# Designing an antibody Fv against FliW

The target is the bacterial flagellar assembly factor FliW.

Target sequence: MKIDIEHFGLKDVPVDPETVFTFADGVAGFVDCKRFKVFHEEGKPTVFWLQSLDDPSVMFPIVAPETLDLEYQIELADTDCALLGLERAEDAVVVVIVYRDEAEGGKIAANTRSPIILNPINRRAMQKVLQEVHPTLLYRAR

Starting Fv, with heavy (H:) and light (L:) chains each numbered sequentially: VH: DVQLQESGPSLVKPSQTLSLTCSVTGDSVTSNDWSWIRKFPGNRLEYMGFVFLIGRALYNPSLKSRISITRDTSKNQYYLDLNSVTTEDTATYYCANGPFEYWGQGTLVTVSA VL: DIVLTQSPATLSVTPGNSVSLSCRASQSVDDFLHWYQQKSHESPRLLIKYASTLLSGIPSRFSGSGSGTDFTLSINSVETEDFGMYFCQQNGRGPFTFGGGTKLEIK

Predicted complex (target, then binder):
Amino acid sequence: MKIDIEHFGLKDVPVDPETVFTFADGVAGFVDCKRFKVFHEEGKPTVFWLQSLDDPSVMFPIVAPETLDLEYQIELADTDCALLGLERAEDAVVVVIVYRDEAEGGKIAANTRSPIILNPINRRAMQKVLQEVHPTLLYRAR
Amino acid sequence: DVQLQESGPSLVKPSQTLSLTCSVTGDSVTSNDWSWIRKFPGNRLEYMGFVFLIGRALYNPSLKSRISITRDTSKNQYYLDLNSVTTEDTATYYCANGPFEYWGQGTLVTVSA
Amino acid sequence: DIVLTQSPATLSVTPGNSVSLSCRASQSVDDFLHWYQQKSHESPRLLIKYASTLLSGIPSRFSGSGSGTDFTLSINSVETEDFGMYFCQQNGRGPFTFGGGTKLEIK
């Protein structure tokens, strides 16, 4: 299949359908965007992009929590595991959406209350809104 | 086009670690998922695991945490480590991309005392 | 784990005749069922993905059908290069699993 990626001005980018993640309930604020591709820019191996296949203008920067020295536990309910088709908790991959926090001098900040949970085995995903999150370390800009 | 090539020892003693390398050309190890699959005597195929493009490895539970799949982006290679092998781990080992369209030629590893 | 049961285990056929190979899953895998051919001393070759999608470069005499739990690989007018092992594989549920294979051999 082929997609457009408006943020980078790319058209007809080939995408293997087996690599596309399905978000049954979409992402917060974008509930109609249910299919996403994860990729990175050449030469930028630590920041990834979550690109919608339903709306070419919708894209989120994501990182692994370890990249920000974040260490927290996420408890998945049975309904979350059913939505993700998770058979084992260790099969889940957690990423967080990042943004530049202008109020903190342009530091990179993370949405730690609403992580993205990926199951790369069956390509199901969700955004989970956490009731309480206490990250042990905040990311600091370099 | 994409090519994969396995390398490593053909003979490993029981209780040792089996270590294999897959060299990838025509694609980047950071742009795809990369898998290890093995074929036992008697034509039984077993999916062992893969490294997801973000870098996290996911494994077949049957290997009971004795498996490790890692990658080296500078060499464009990924690796299999299988700990505490027994003769039941004797198989032909293949590397493959995520949708299993491109396979290495396979390497026979014999585990023998 | 999803068990894929292939039948028959061995299928003897005269070239020019048509055959069907069965793969049955222990639970539904939707369309996430793929077919491979493996000849002696070669690596597996993907023939069909998502139950019915023929890969580029694979002869049109190969076709796949089914969904859910029951899947079929058909070969119309078998040719001598078609003899070998055929495997189904699912990636609808973790872990990914393969069928036990069907050996297609000359009668």
């Amino acid at each position: 299949m082929k997609i457009d990626i408006e943020h980078f001005g790319l058209k007809d980018v080939p995408v293997d359908p087996e690599t596309v993640f399905t978000f049954a309930d979409g992402v917060a604020g974008f509930v109609d965007c249910k299919r996403f591709k994860v990729f990175h820019e050449e030469g930028k191996p630590t920041v990834f992009w979550l690109q919608s296949l339903d709306d070419p203008s919708v894209m989120f920067p994501i990182v692994a929590p370890e990249t920000l020295d974040l260490e927290y536990q996420i408890e998945l309910a049975d309904t979350d595991c059913a939505l993700l088709g998770l058979e084992r908790a260790e099969d889940a991959v957690v990423v967080v959406i990042v943004y530049r926090d202008e109020a903190e001098g342009g530091k990179i900040a993370a949405n730690t209350r609403s992580p993205i949970i990926l199951n790369p085995i069956n390509r199901r995903a969700m955004q989970k809104v956490l009731q309480e999150v206490h990250p042990t370390l905040l990311y600091r800009a370099r | 086009d994409v090519q994969l090539q396995e390398s490593g020892p053909s003979l490993v003693k029981p209780s040792q670690t089996l270590s294999l390398t897959c060299s990838v050309t025509g694609d980047s190890v950071t742009s795809n998922d990369w898998s290890w699959i093995r074929k036992f005597p008697g034509n039984r195929l077993e999916y062992m695991g893969f490294v997801f493009l973000i870098g996290r490895a996911l494994y077949n539970p049957s290997l009971k945490s004795r498996i490790s799949i890692t990658r080296d982006t500078s060499k464009n290679q990924y690796y299999l480590d299988l700990n505490s092998v027994t003769t039941e781990d004797t198989a032909t080992y293949y590397c493959a991309n995520g949708p299993f369209e491109y396979w290495g030629q396979g390497t026979l590893v014999t585990v023998s005392a | 784990d999803i068990v894929l049961t292939q039948s028959p285990a061995t299928l003897s056929v005269t070239p020019g005749n048509s055959v069907s190979l069965s793969c049955r899953a222990s639970q539904s895998v939707d369309d996430f069922l793929h077919w491979y051919q493996q000849k002696s001393h070669e690596s597996p070759r993907l023939l069909i993905k998502y139950a019915s999608t023929l890969l580029s470069g694979i002869p049109s005499r190969f076709s796949g059908s089914g969904s859910g739990t029951d899947f079929t690989l058909s070969i119309n007018s078998v040719e001598t290069e078609d003899f070998g092992m055929y495997f189904c594989q699912q990636n609808g549920r973790g872990p990914f699993t393969f069928g036990g294979g069907t050996k297609l051999e000359i009668k």

All structures and binding outcomes here are computed predictions, and none comes from an experiment.

## Around target Glu90 and His40

What happens when H:arginine 56 changes to lysine and H:leucine 58 to isoleucine?

Predicted affinity increases greatly, and this variant becomes the best design so far. In CDR-H2, the lysine keeps the arginine's hydrogen bonds to the backbone of target Glu90 and Ala92, along with its packing against Val93. The isoleucine still touches target Asp91 and Ile121 but leaves Pro120. A new salt bridge from H:Lys64 to Glu90 may help, though neither edit can be credited alone.

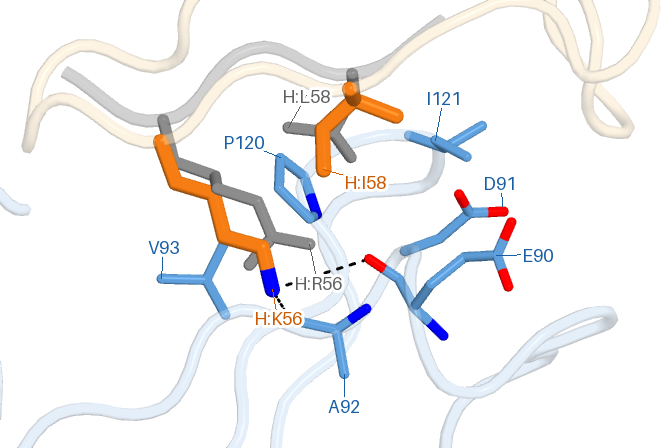
H:arginine 56 to lysine and H:leucine 58 to isoleucine near target Glu90, Asp91, Ala92 and Ile121, with old side chains gray, new ones orange and target residues blue. Each close-up shows one of several predicted models, with close polar atoms joined by dashes; the discussion ignores those that don't recur across predictions.

How does H:serine 31 to aspartate fare together with L:leucine 55 to valine?

The variant scores below the best design so far. The CDR-H1 serine only grazes target His40, whereas aspartate hydrogen-bonds to it, but neighbouring H:Thr30 loses its packing against target Pro45. Neither residue at L:55 makes lasting contact with FliW.

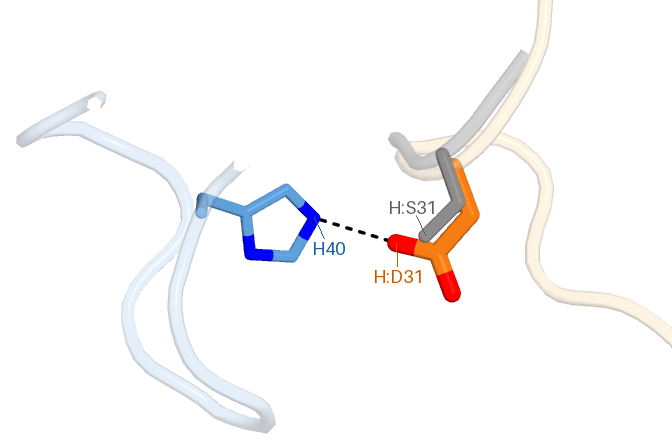
H:serine 31 to aspartate beside target His40.

## The heavy-chain loops and their light-chain neighbours

What follows from H:phenylalanine 52 to asparagine with L:tyrosine 50 to valine?

Predicted affinity decreases sharply, and no reliable binding pose emerges. H:Phe52 ordinarily rests on a hydrophobic patch formed by target Phe21, Val93, Leu118 and Pro120, while L:Tyr50 lies against target Glu18. A small polar amide is probably a poor match for that patch, but the missing tyrosine could also contribute.

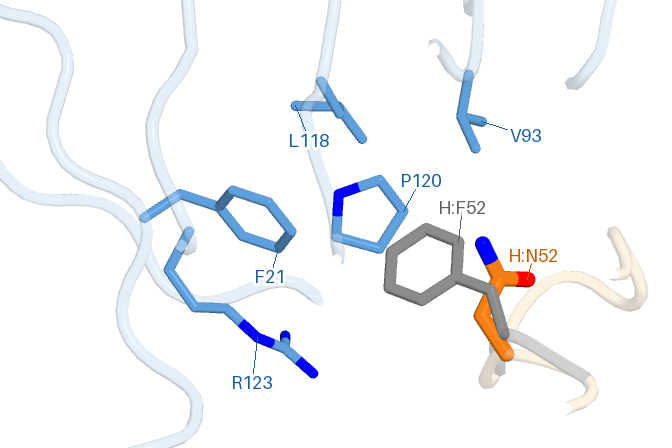
H:phenylalanine 52 to asparagine, laid onto the earlier design's pose, with target Phe21, Val93, Leu118 and Pro120.

What does H:serine 31 to aspartate do alone?

It scores below the best design so far. A hydrogen bond to target His40 again replaces serine's glancing contact, so the contacts do not explain the decline. The aspartate is enough to lower predicted affinity without the light-chain edit, which shows that an extra hydrogen bond need not be a net gain.

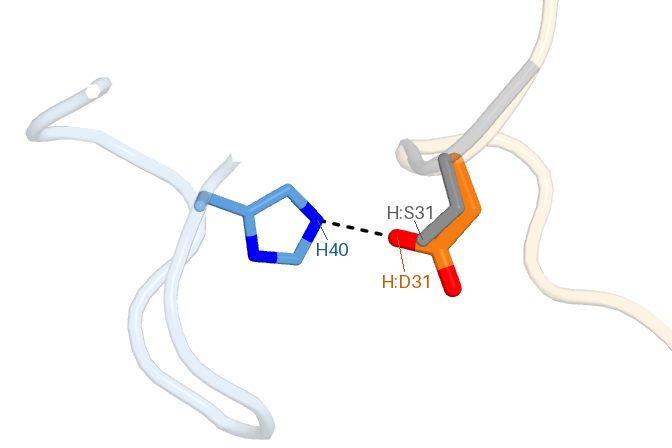
H:serine 31 to aspartate, with target His40.

Where do H:aspartate 33 to glutamate and L:glycine 94 to histidine leave the design?

Predicted affinity decreases. Glutamate preserves the salt bridge to target Arg123. In CDR-L3, histidine packs against target Ile121, where glycine only brushed Ile121 and Glu87, and H:Ile58 loses its own contact with Ile121. The histidine may crowd that spot, or the longer acid may fit less well.

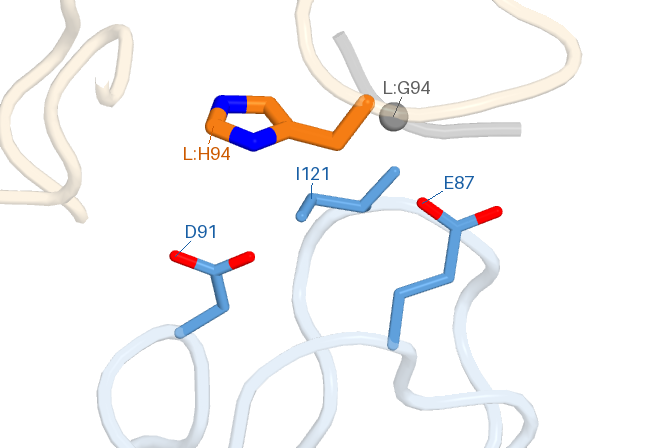
L:glycine 94 to histidine near target Glu87, Asp91 and Ile121.

What is the effect of H:isoleucine 54 to asparagine?

This variant scores far below the best design so far and cannot be placed confidently on the target. The isoleucine lies against Val38 and Phe48 on the target's strands. Asparagine is similar in size but polar, which suggests that this surface needs a nonpolar partner.

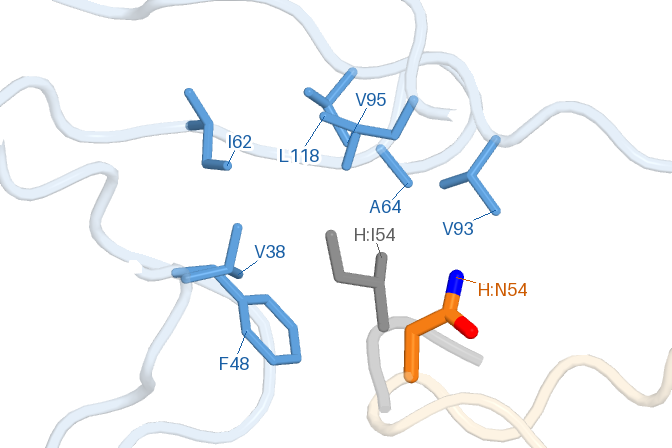
H:isoleucine 54 to asparagine among target Val38, Phe48, Ile62 and Val95.

How does the design respond to H:lysine 56 to glutamate plus L:glycine 94 to proline?

There is a large decrease in predicted affinity, with no dependable pose. Lysine donates hydrogen bonds to the backbone of target Glu90 and Ala92. Glutamate cannot do so, and it brings negative charge to an already acidic stretch. Proline could separately distort CDR-L3 near target Glu87 and Ile121, so the cause remains open.

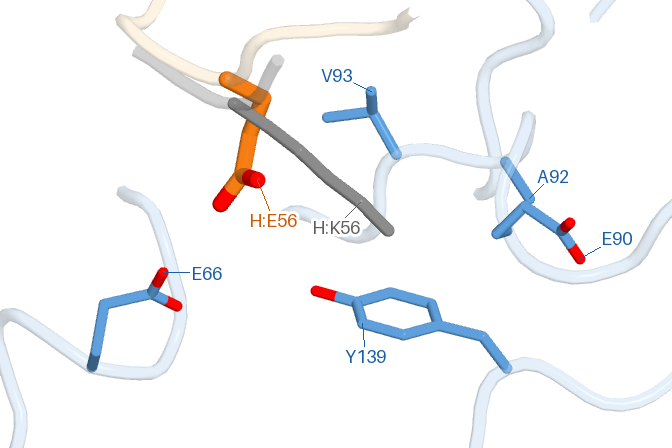
H:lysine 56 to glutamate near target Glu90, Ala92 and Val93.

What if H:phenylalanine 50 changes to leucine and H:phenylalanine 52 to glutamine?

The pair scores far below the best design so far, leaving the binding mode uncertain. H:Phe50 ordinarily touches target Pro120, at the edge of the patch that H:Phe52 covers. Leucine stays hydrophobic, so the polar glutamine is the likelier cause, although both rings are removed together.

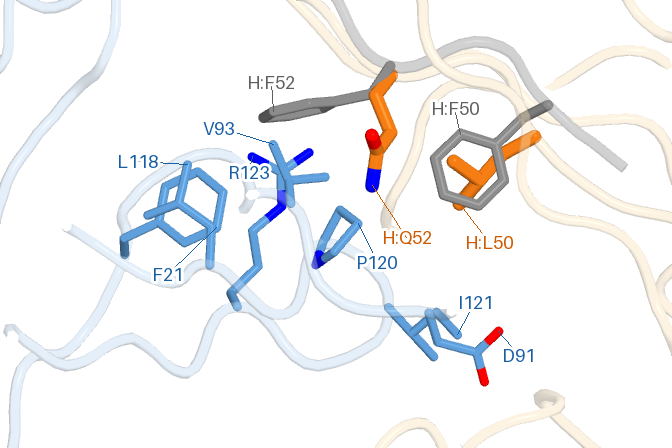
H:phenylalanine 50 to leucine and H:phenylalanine 52 to glutamine near target Phe21, Val93, Leu118 and Pro120.

What comes of H:serine 31 to arginine with L:glycine 94 to arginine?

Predicted affinity decreases steeply, and the complex has no trustworthy pose. The serine makes only faint contact with target His40, as does the glycine with Glu87 and Ile121. Light contact does not guarantee spare room, and one or both long, charged side chains may simply not fit.

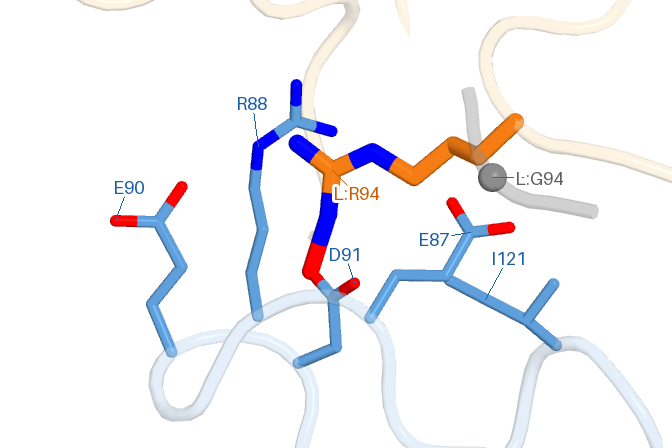
L:glycine 94 to arginine near target Glu87, Arg88, Asp91 and Ile121.

How does H:isoleucine 54 to methionine compare?

It scores above the best design so far and takes its place. Methionine retains the contacts with target Val38 and Phe48 and also reaches Val95, while H:Lys56 picks up packing against target Asp91. Unlike asparagine, methionine is nonpolar, and its longer, flexible side chain probably fills this hydrophobic site more fully than isoleucine does.

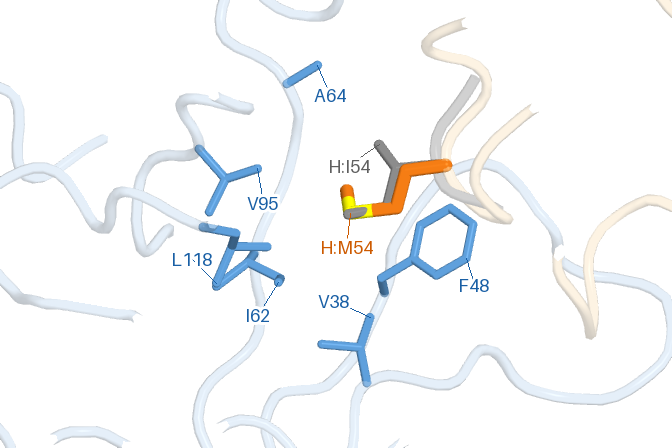
H:isoleucine 54 to methionine among target Val38, Phe48, Ile62 and Val95.

## The light chain, from target Ile121 to Arg124

What does L:phenylalanine 96 to isoleucine bring?

Predicted affinity increases, and the edit is carried forward. Both side chains pack against target Ile121, so the visible changes lie elsewhere. L:Asp30 gains a salt bridge to target Arg124, L:Phe32 meets Asn122, and L:Lys49 meets Glu18. Meanwhile H:Lys56 lets go of Asp91, and H:Ile58 of Ile121. The smaller CDR-L3 residue may allow the light chain to settle closer to FliW.

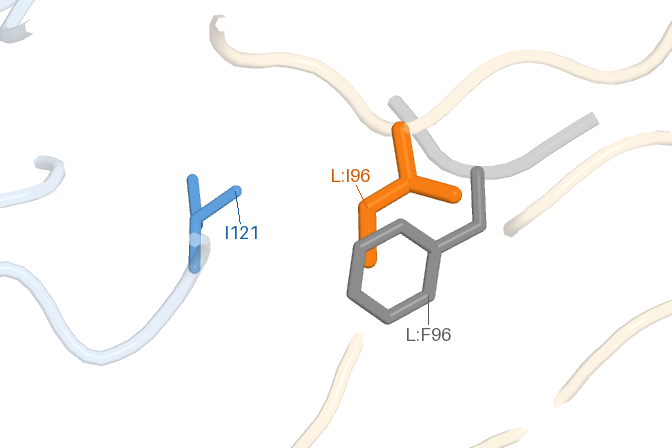
L:phenylalanine 96 to isoleucine against target Ile121.

What happens with L:phenylalanine 32 to aspartate?

Predicted affinity is essentially unchanged, so the phenylalanine stays. This CDR-L1 ring packs against target Asn122 and Arg124, whereas aspartate forms a salt bridge with Arg124. The charge pairing appears roughly to offset the lost packing.

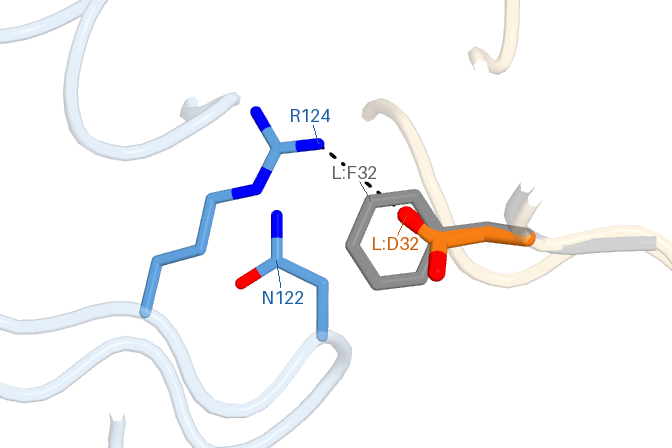
L:phenylalanine 32 to aspartate beside target Asn122 and Arg124.

## The hydrophobic face of CDR-H2

How does H:phenylalanine 52 to arginine fare?

It scores far below the best design so far, and no convincing pose is found. Because this edit stands alone, it ties the loss directly to H:52. Arginine would put a charge where the ring covers target Phe21, Val93, Leu118 and Pro120, and bulk alone seems unable to replace that nonpolar contact.

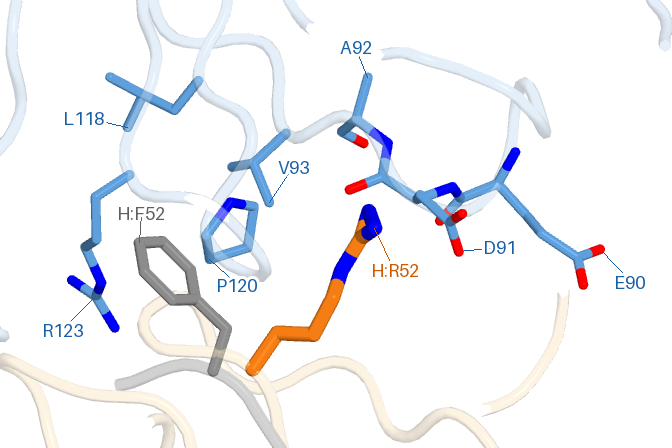
H:phenylalanine 52 to arginine near target Val93, Leu118, Pro120 and Arg123.

What results from H:phenylalanine 52 to methionine with H:methionine 54 to glutamate?

Predicted affinity decreases greatly. H:Met52 keeps target Val93 and Pro120 but misses Phe21 and Leu118. H:Glu54 retains only target Phe48, giving up Val38, Ile62 and Val95. H:Lys56 also loses its hydrogen bonds to the target backbone, and H:Thr30 leaves Pro45. Poorer hydrophobic packing seems to unsettle the surrounding interface, though each edit's share is unknown.

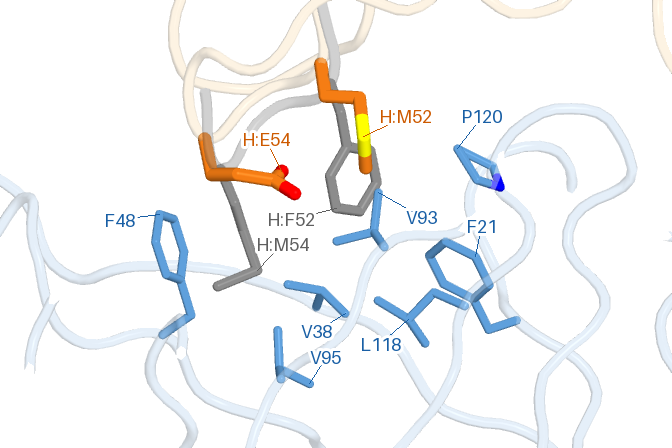
H:phenylalanine 52 to methionine and H:methionine 54 to glutamate among target Phe21, Val38, Phe48, Val93 and Leu118.

What is the outcome of H:phenylalanine 50 to isoleucine?

The variant scores about level with the best design so far and is not adopted. The ring packs against target Pro120 and Ile121, while isoleucine merely skims Ile121. Elsewhere, L:Gly94 gains a backbone hydrogen bond with target Gly85, and L:Asp1 comes close to the similarly charged target Glu87. These changes may balance out, and the ring at H:50 appears dispensable.

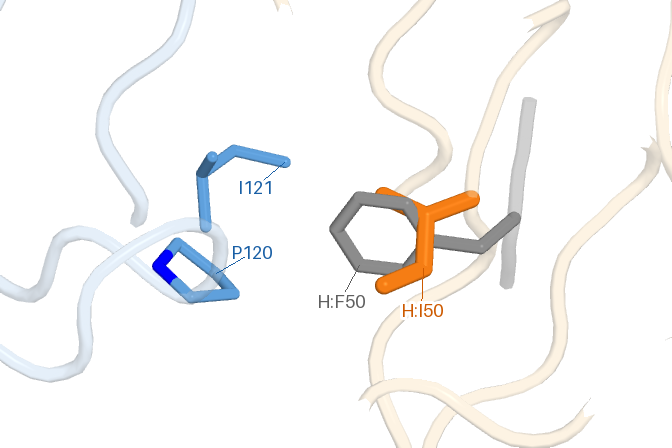
H:phenylalanine 50 to isoleucine beside target Pro120 and Ile121.

## What FliW wants from a binder

The best design overall carries H:Met54, H:Lys56, H:Ile58 and L:Ile96. It scores far above the starting design, and its interface is predicted with confidence.

Final sequence: VH: DVQLQESGPSLVKPSQTLSLTCSVTGDSVTSNDWSWIRKFPGNRLEYMGFVFLMGKAIYNPSLKSRISITRDTSKNQYYLDLNSVTTEDTATYYCANGPFEYWGQGTLVTVSA VL: DIVLTQSPATLSVTPGNSVSLSCRASQSVDDFLHWYQQKSHESPRLLIKYASTLLSGIPSRFSGSGSGTDFTLSINSVETEDFGMYFCQQNGRGPITFGGGTKLEIK

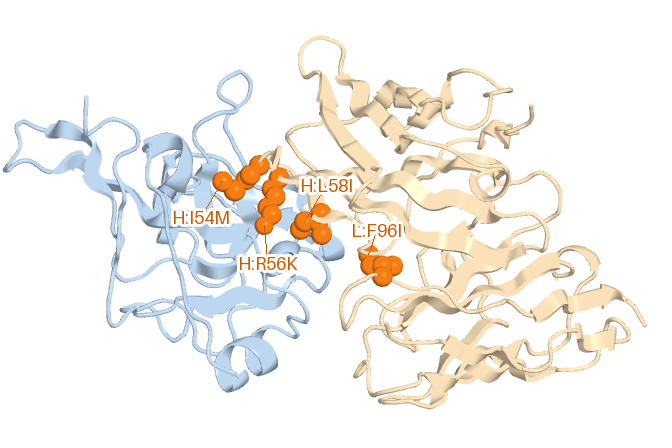
The whole final complex, with the target pale blue, the binder pale orange and side chains that differ from the start as orange spheres.

The predictions favor an interface built on hydrophobic CDR-H2 residues: phenylalanine at H:52 over target Phe21, Val93, Leu118 and Pro120, and a long nonpolar methionine at H:54 against Val38, Phe48, Ile62 and Val95. Beside them, lysine at H:56 donates hydrogen bonds to the target backbone at Glu90 and Ala92, and is favored in combination with isoleucine at H:58. At L:96, isoleucine suits target Ile121 better than phenylalanine.

Modelled salt bridges surround this core, including H:Asp33 with target Arg123, H:Lys64 with Glu90 and L:Asp30 with Arg124. There is some freedom at H:50, which tolerates isoleucine, and at L:32, which tolerates aspartate.

The predictions argue against polar or charged residues at H:52 and H:54, and against aspartate at H:31. Glutamate at H:33 or H:56, arginine at H:31 and replacements for L:Gly94 also call for caution, although that evidence comes only from paired edits.